A phenylalanine set between a leucine and a histidine is the most distinctive residue of this site, an aromatic ring on a surface assembled from helices, a strand and loops. It belongs to the target, a bacterial polymerase nucleotidyl transferase domain-containing protein.

Target sequence: MVRDQLIKTLNQHRTELMQEYGVKSLALFGSVARGDERDGSDVDLLVEFDDRPVGLFHLMATEQRIRDLLGAAKVDLVLRRAVIEELREPIFREAVDVFSTEEMEVSRPSHDGSD

Starting minibinder, 67 residues: PEEEEESEEARERLRERVLAYMRKNRPELVDDVEEAFDAAKGYRSPRELVRFIARAYGDPGIANLLQ

Modelled complex:
């Protein structure tokens, strides 16, 4: 499946993405994540970067590297924290994780419910 | 020379439109957008940069500025 192949390829390169580009997590969303992609569909990825300063220029460089790794002309990185409010629920609901450095502790921080 | 001047003028007009949109709708991201336009100066198509920004923020309103 296209989705499974993309996840496999990205994970084969996850050390580079994490160490050289500061990628903290990646997830697929959109038509590829749902399995309903067509010819020419974009590969849509949610990205989170570690604590280093990350501007759009860094995002551009990371997107280009991922495009090269996948051999895909249409890769779109979307910053998880920048997603507009009305799109967050539909995007995050369909997202399929590729990798995360601390997903067990980072994805559920500080919501311990201690009152 | 005219092609280069039109390209630079078109880039600046588009930059101004995008920044105006960001100041109104996403003021916290204005500095990032300015940095992106500065970093892409003279290297990438400004229309492609705007499409990238729209996708990076998940904001189709930014891409509508190209129309």
């Amino acid at each position: 499946m296209v989705r499974d192949q993309l996840i496999k390829t990205l994970n084969q390169h996850r050390t580079e993405l994490m160490q050289e580009y500061g990628v903290k997590s990646l997830a697929l969303f959109g038509s590829v994540a749902r399995g309903d992609e067509r010819d020419g569909s974009d590969v849509d990825l949610l990205v989170e970067f570690d604590d280093r300063p990350v501007g759009l220029f860094h995002l551009m460089a990371t997107e280009q590297r991922i495009r090269d790794l996948l051999g895909a002309a249409k890769v779109d990185l979307v910053l998880r924290r920048a997603v507009i409010e009305e799109l967050r629920e539909p995007i995050f609901r369909e997202a399929v994780d590729v990798f995360s450095t601390e997903e067990m502790e980072v994805s559920r921080p500080s919501h311990d419910g201690s009152d | 020379p005219e092609e280069e001047e039109e390209s630079e003028e078109a880039r600046e007009r588009l930059r101004e439109r995008v920044l105006a949109y960001m100041r109104k709708n996403r003021p916290e991201l204005v500095d990032d957008v300015e940095e992106a336009f500065d970093a892409a100066k003279g290297y990438r198509s400004p229309r492609e940069l705007v499409r990238f920004i729209a996708r990076a923020y998940g904001d189709p309103g930014i891409a509508n500025l190209l129309q």

All structures and binding outcomes described here are computed predictions, and none has been measured. Each trial makes substitutions in the best design so far, called the parent, and is compared with it.

## Trial 1: Ile53Glu and Ala56Leu

With Ile53Glu and Ala56Leu, both in binder helix 3, the design ranks lower than the start. One substitution adds charge and the other bulk, but neither design is placed reliably on the target, so contacts cannot explain the drop.

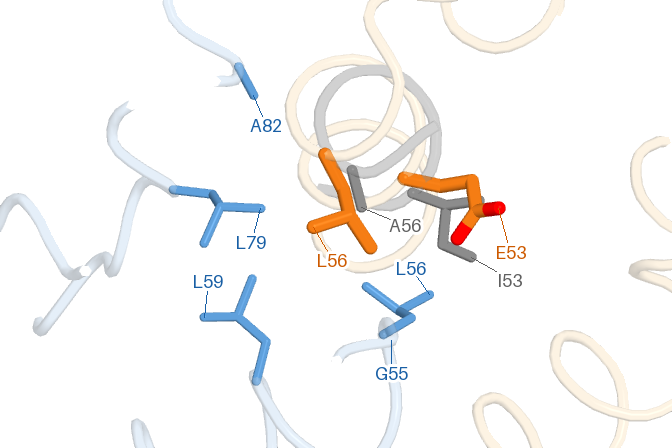
Ala56Leu and Ile53Glu near target Leu56, Leu59 and Leu79, with the old binder laid onto the new pose, old side chains gray, new ones orange and target residues blue. Throughout, dashed lines are the polar contacts of just the one model drawn; the discussion ignores those that don't recur across predictions.

## Trial 2: Arg26Lys and Phe52Arg

Arg26Lys in a loop and Phe52Arg in helix 3 leave the ranking essentially unchanged. The position of the binder remains uncertain, so the tie says little about either residue. The start stays the parent.

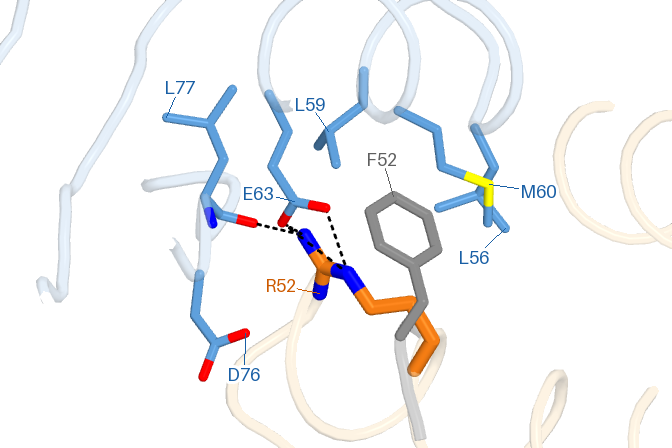
Phe52Arg beside target Leu56, Leu59, Met60 and Glu63.

## Trial 3: Ala36Phe

Ala36Phe, in helix 2, is expected to help. The binder now takes a well-defined position, with the new ring against target Leu56, Phe57 and Met60. A phenyl group can cover nonpolar surface beyond the reach of alanine's methyl, which probably anchors the binder. This design becomes the parent.

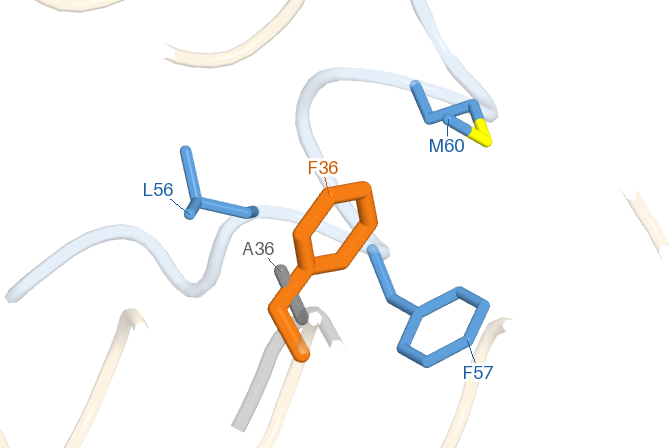
Ala36Phe with target Leu56, Phe57 and Met60.

## Trial 4: Ile53Phe and Asp59Glu

The variant carrying Ile53Phe and Asp59Glu ranks far lower. In the parent, Ile53 grazes target Leu56 and loop residue Asp59 rests against target Ile84; the variant has no dependable placement. Both side chains grow, so crowding is plausible, but either could be responsible.

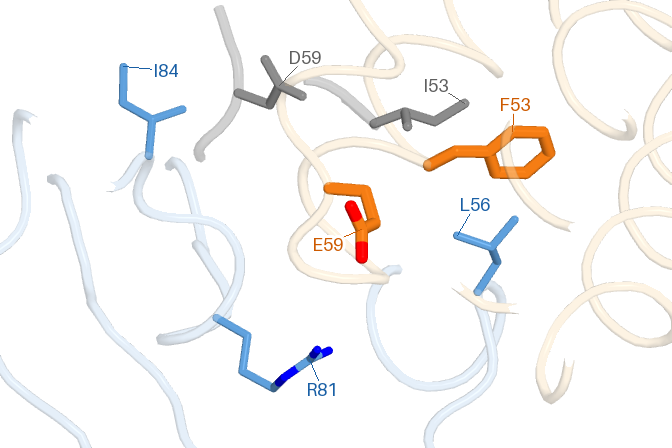
Ile53Phe and Asp59Glu with target Leu56, Arg81 and Ile84.

## Trial 5: Tyr57Asn and Pro60Val

Together, Tyr57Asn and Pro60Val are expected to hurt greatly. The parent's Tyr57, in helix 3, lies against target Leu56, Leu79 and Ala82, while its Pro60, in helix 4, meets target Leu87. The variant no longer docks convincingly. Asparagine lacks tyrosine's broad ring and valine lacks proline's backbone restraint, and either loss may matter.

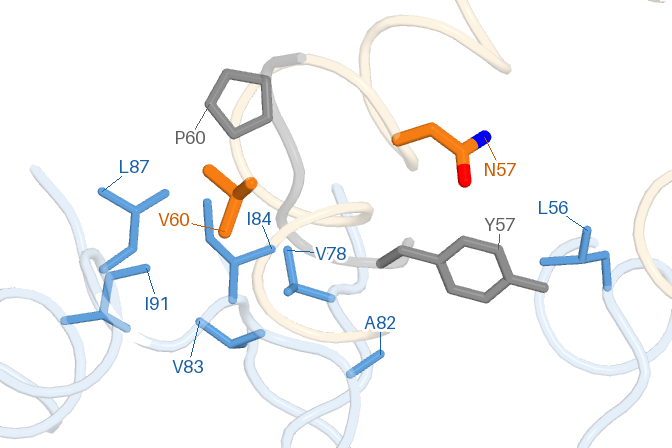
Tyr57Asn and Pro60Val, laid onto the parent's pose, near target Leu56, Ala82 and Leu87.

## Trial 6: Ser45Glu and Gly58Ile

Ser45Glu with Gly58Ile is superior by the score, and both are carried forward. Binder position 45, in helix 3, has no consistent target contact before or after. In the loop, Gly58 only brushes target Val78, Val83, Ile84 and Leu87, whereas Ile58 nestles among target Phe29, Val78, Val83 and Ile91. Filling this hydrophobic pocket is a likely benefit, though it is not tested alone.

Elsewhere, binder Leu29 reaches target Ala82, binder Tyr57 gains a backbone hydrogen bond with target Ile84, and binder Arg55 gains a salt bridge to target Glu63 while losing its packing against Asp76. Binder Arg44 also leaves the vicinity of the like-charged target Arg67.

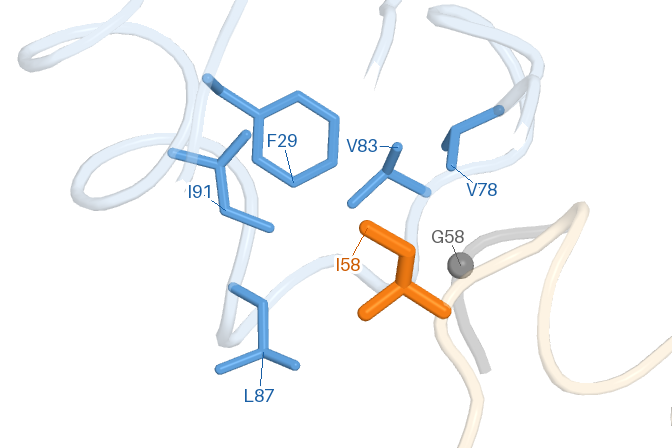
Gly58Ile among target Phe29, Val78, Val83, Leu87 and Ile91.

## Trial 7: Phe52Tyr and Ala56Arg

Phe52Tyr and Ala56Arg give what is expected to be a much weaker binder. The parent's Phe52 sits against target Leu56, Leu59 and Met60, and its Ala56 shares a backbone hydrogen bond with target Leu79. The variant cannot be placed with confidence. Burying a hydroxyl may be costly, as may fitting a long, charged side chain where the backbones meet.

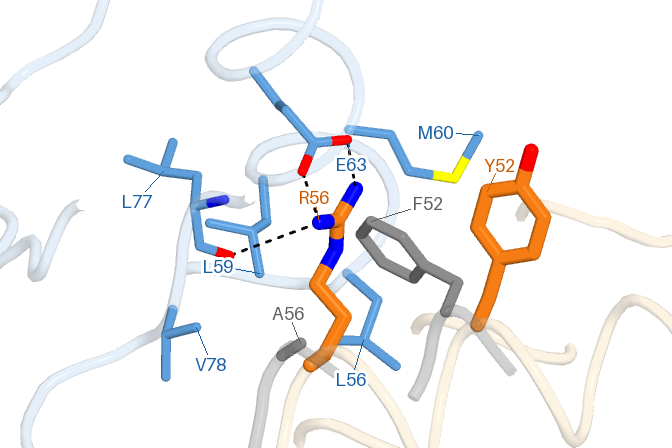
Ala56Arg and Phe52Tyr with target Leu56, Leu59, Met60 and Val78.

## Trial 8: Arg55Tyr

Arg55Tyr, in helix 3, ranks lower. Binder Arg55 forms salt bridges with target Glu63 and Asp76, despite lying near target Arg67. Tyrosine only skims target Asp76 and Val78. The lost charge pairing seems to outweigh both the relief from repulsion and a new contact between binder Ile58 and target Leu87.

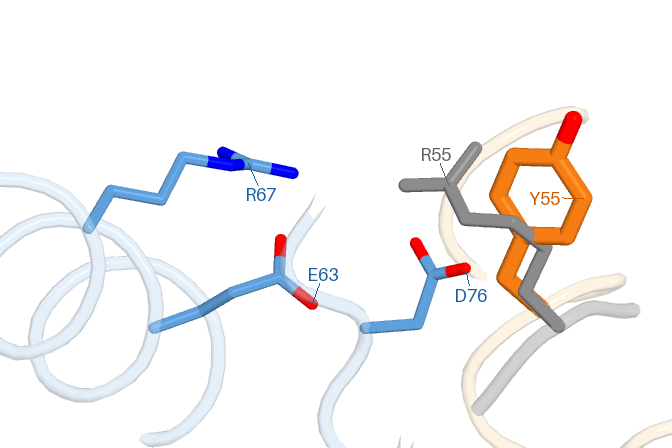
Arg55Tyr beside target Glu63, Arg67 and Asp76.

## Trial 9: Arg55Glu and Ala56Val

The combination of Arg55Glu and Ala56Val is far inferior by the score. No reliable interface remains. Glutamate would face the acidic target residues that arginine pairs with, while branched valine might disturb the backbone bond to target Leu79. Their effects cannot be separated here.

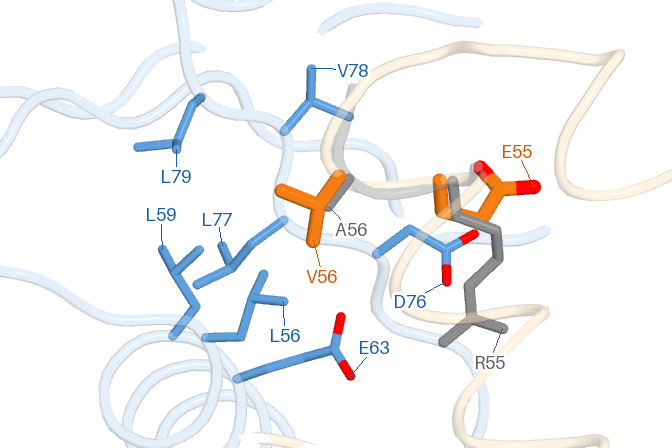
Ala56Val and Arg55Glu with target Glu63, Asp76 and Leu79.

## Trial 10: Ile53Pro and Arg55Lys

After Ile53Pro and Arg55Lys, the design ranks far lower. Its placement becomes uncertain, whereas the parent's Ile53 lies against target Leu56. Proline lacks the amide hydrogen needed within a helix and may distort helix 3. Lysine keeps the charge, but may span target Glu63 and Asp76 less well than arginine.

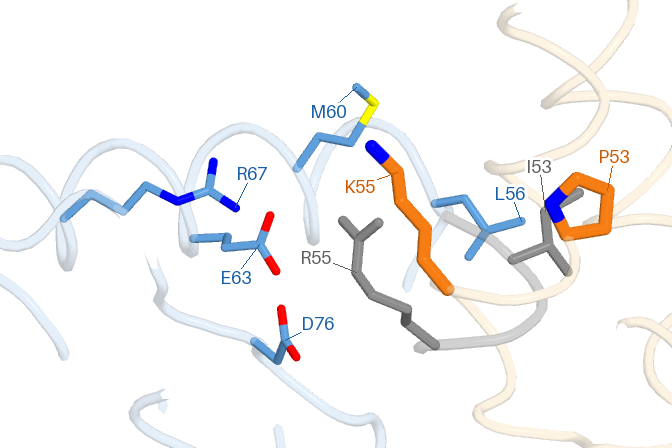
Arg55Lys and Ile53Pro, laid onto the parent's pose, near target Leu56, Glu63 and Asp76.

## Trial 11: Arg11Lys

Arg11Lys, in helix 1, ranks higher and enters the parent. Neither side chain keeps in touch with the target, so the contacts do not explain the gain.

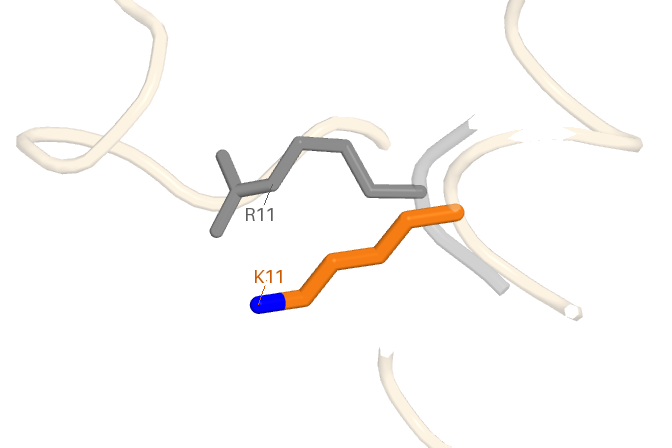
Arg11Lys, with no target residue near enough to draw.

## Trial 12: Arg26Leu and Phe36Leu

Pairing Arg26Leu with Phe36Leu is expected to hurt severely. The parent's Arg26 donates a hydrogen bond to the backbone of target Ala82, and its Phe36 covers target Leu56, Phe57 and Met60. A leucine side chain cannot make that bond and offers less surface than the ring. Either change could account for the loss of a defined pose.

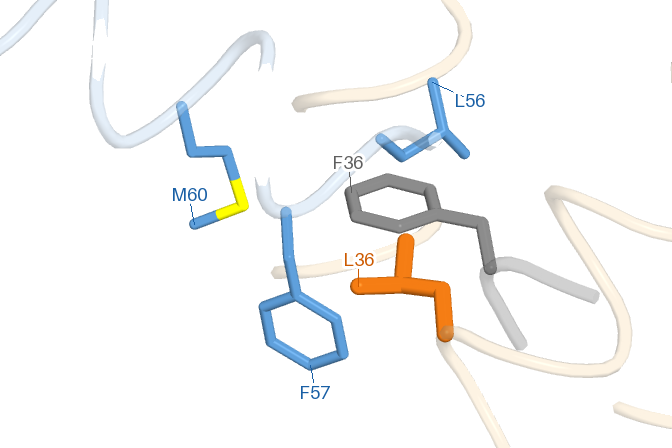
Phe36Leu with target Leu56, Phe57 and Met60.

## Trial 13: Leu29Met and Ala56Met

The design with Leu29Met and Ala56Met ranks far lower. In the parent, Leu29 of helix 2 touches target Ala82 and Ala56 bonds to the backbone of target Leu79; the variant's docking is unresolved. Every larger residue tried at binder position 56 accompanies a decline, which suggests limited room, although each comes with a second substitution.

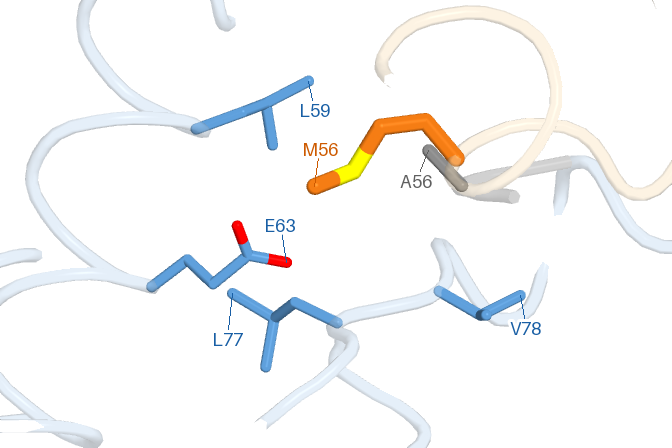
Ala56Met near target Leu59, Glu63, Leu77 and Val78.

## Trial 14: Arg26Ile and Ala40Ile

Arg26Ile and Ala40Ile, both in loops, make the design far inferior by the score. Its position on the target is no longer trustworthy. The first removes the side chain that bonds to target Ala82, and the second may crowd target Phe57, against which the parent's Ala40 rests.

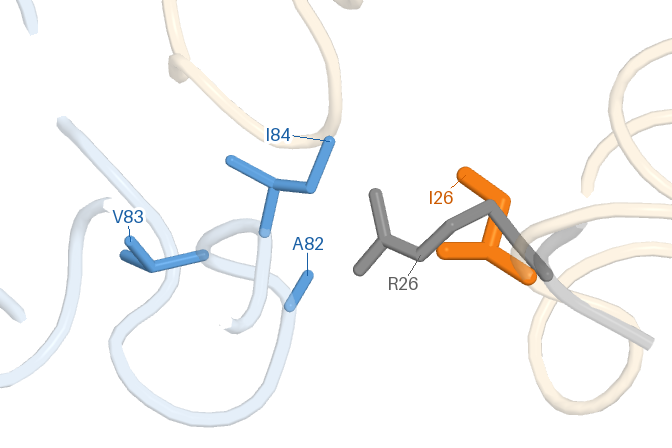
Arg26Ile, laid onto the parent's pose, beside target Ala82, Val83 and Ile84.

## Trial 15: Phe37Leu and Pro46Leu

With Phe37Leu in helix 2 and Pro46Leu in helix 3, the design is expected to be a stronger binder, and both are kept. Neither position engages the target consistently before or after. The binder's own fold might benefit, since leucine suits helices, but the contacts offer no explanation.

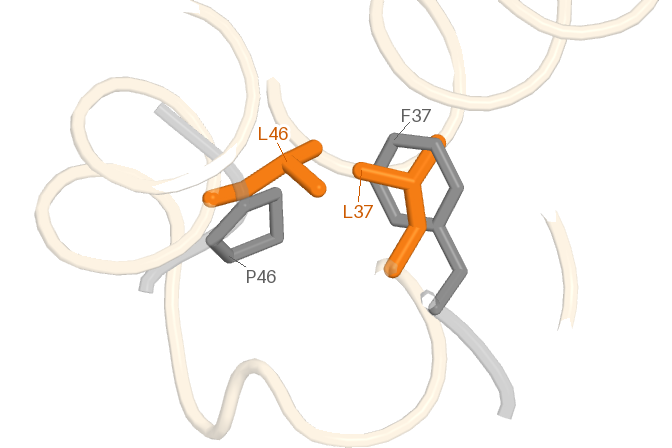
Phe37Leu and Pro46Leu, with no target residue close enough to show.

## Trial 16: Leu29Gln

Leu29Gln is inferior by the score. Glutamine makes only glancing contact with target Ala82, where leucine sits snugly, and the backbone hydrogen bond between binder Tyr57 and target Ile84 disappears. A polar amide is probably a poor partner for alanine's methyl group.

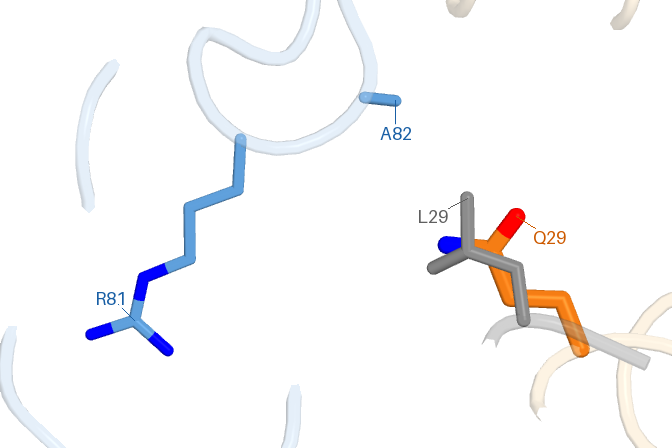
Leu29Gln beside target Arg81 and Ala82.

## Trial 17: Leu29Phe and Asn64Arg

Leu29Phe with Asn64Arg ranks higher and becomes the parent. The binder's new Phe29 keeps the contact with target Ala82 and extends to Arg81, while position 64, in helix 4, has no lasting contact in either form. The ring's broader surface plausibly explains the gain, though a contribution from Arg64 cannot be excluded.

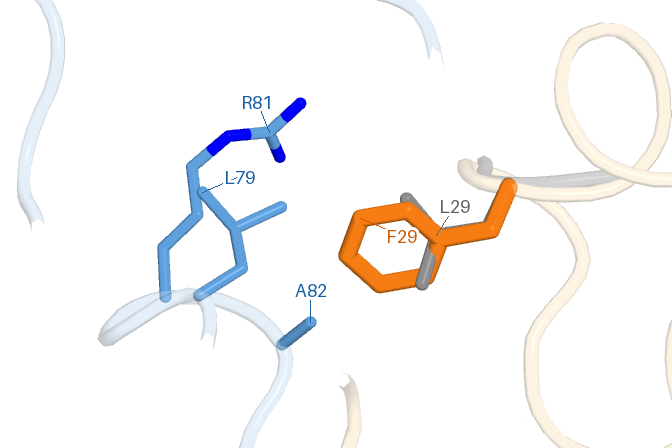
Leu29Phe with target Leu79, Arg81 and Ala82.

## Trial 18: Arg26Val

Arg26Val is expected to hurt greatly and is not kept. Valine loses the hydrogen bond to target Ala82 and finds no stable replacement. Binder Tyr57 also loses its backbone bond to target Ile84, and binder Pro60 parts from target Ile84 and Leu87. This single substitution suggests that Arg26 secures the neighbouring stretch of interface, consistent with the leucine and isoleucine variants. The earlier tie involving lysine comes from a parent with no defined interface to lose.

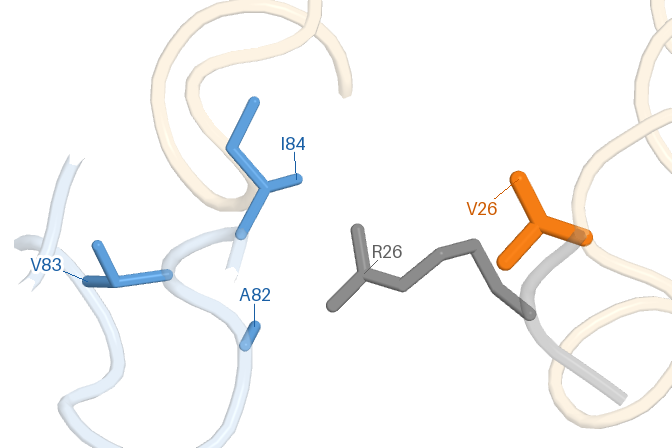
Arg26Val near target Ala82, Val83 and Ile84.

## What the target wants

The best design overall comes from trial 17. It ranks far higher than the start, has a confidently predicted interface, and carries Arg11Lys, Leu29Phe, Ala36Phe, Phe37Leu, Ser45Glu, Pro46Leu, Gly58Ile and Asn64Arg.

Final sequence: PEEEEESEEAKERLRERVLAYMRKNRPEFVDDVEEFLDAAKGYRELRELVRFIARAYIDPGIARLLQ

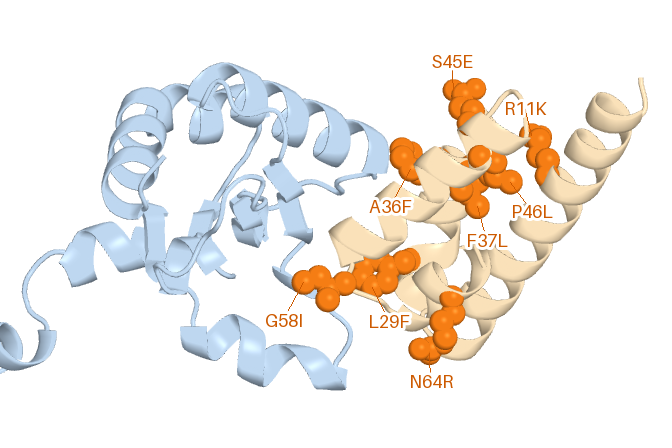
The whole final complex, with the target pale blue, the binder pale orange and side chains that differ from the start as orange spheres.

The predictions favor hydrophobic cover for the target helix bearing Leu56, Phe57, Leu59 and Met60. The binder supplies it through Phe36, the best-supported choice, and Phe52, assisted by Ala39, Ile53 and Tyr57. They also favor isoleucine at binder position 58 for the pocket of target Phe29, Val78, Val83 and Ile91, with binder Pro60 against target Ile84 and Leu87, and a nonpolar ring at binder position 29 over target Arg81 and Ala82.

Among polar contacts, the predictions favor arginine at binder position 26, bonding to the backbone of target Ala82, and at position 55, pairing with target Glu63 and Asp76. Single substitutions support both. Backbone hydrogen bonds from binder Ala56 and Tyr57 to target Leu79 and Ile84, respectively, complete the interface.

The changes most clearly disfavored in the binder are an aliphatic residue at 26, loss of positive charge at 55 and a polar amide at 29. Paired substitutions also argue, less conclusively, against enlarging Ala56, shrinking the rings at 36 and 57, adding a hydroxyl at 52 or replacing Ile53 with a charged, bulky or helix-breaking residue.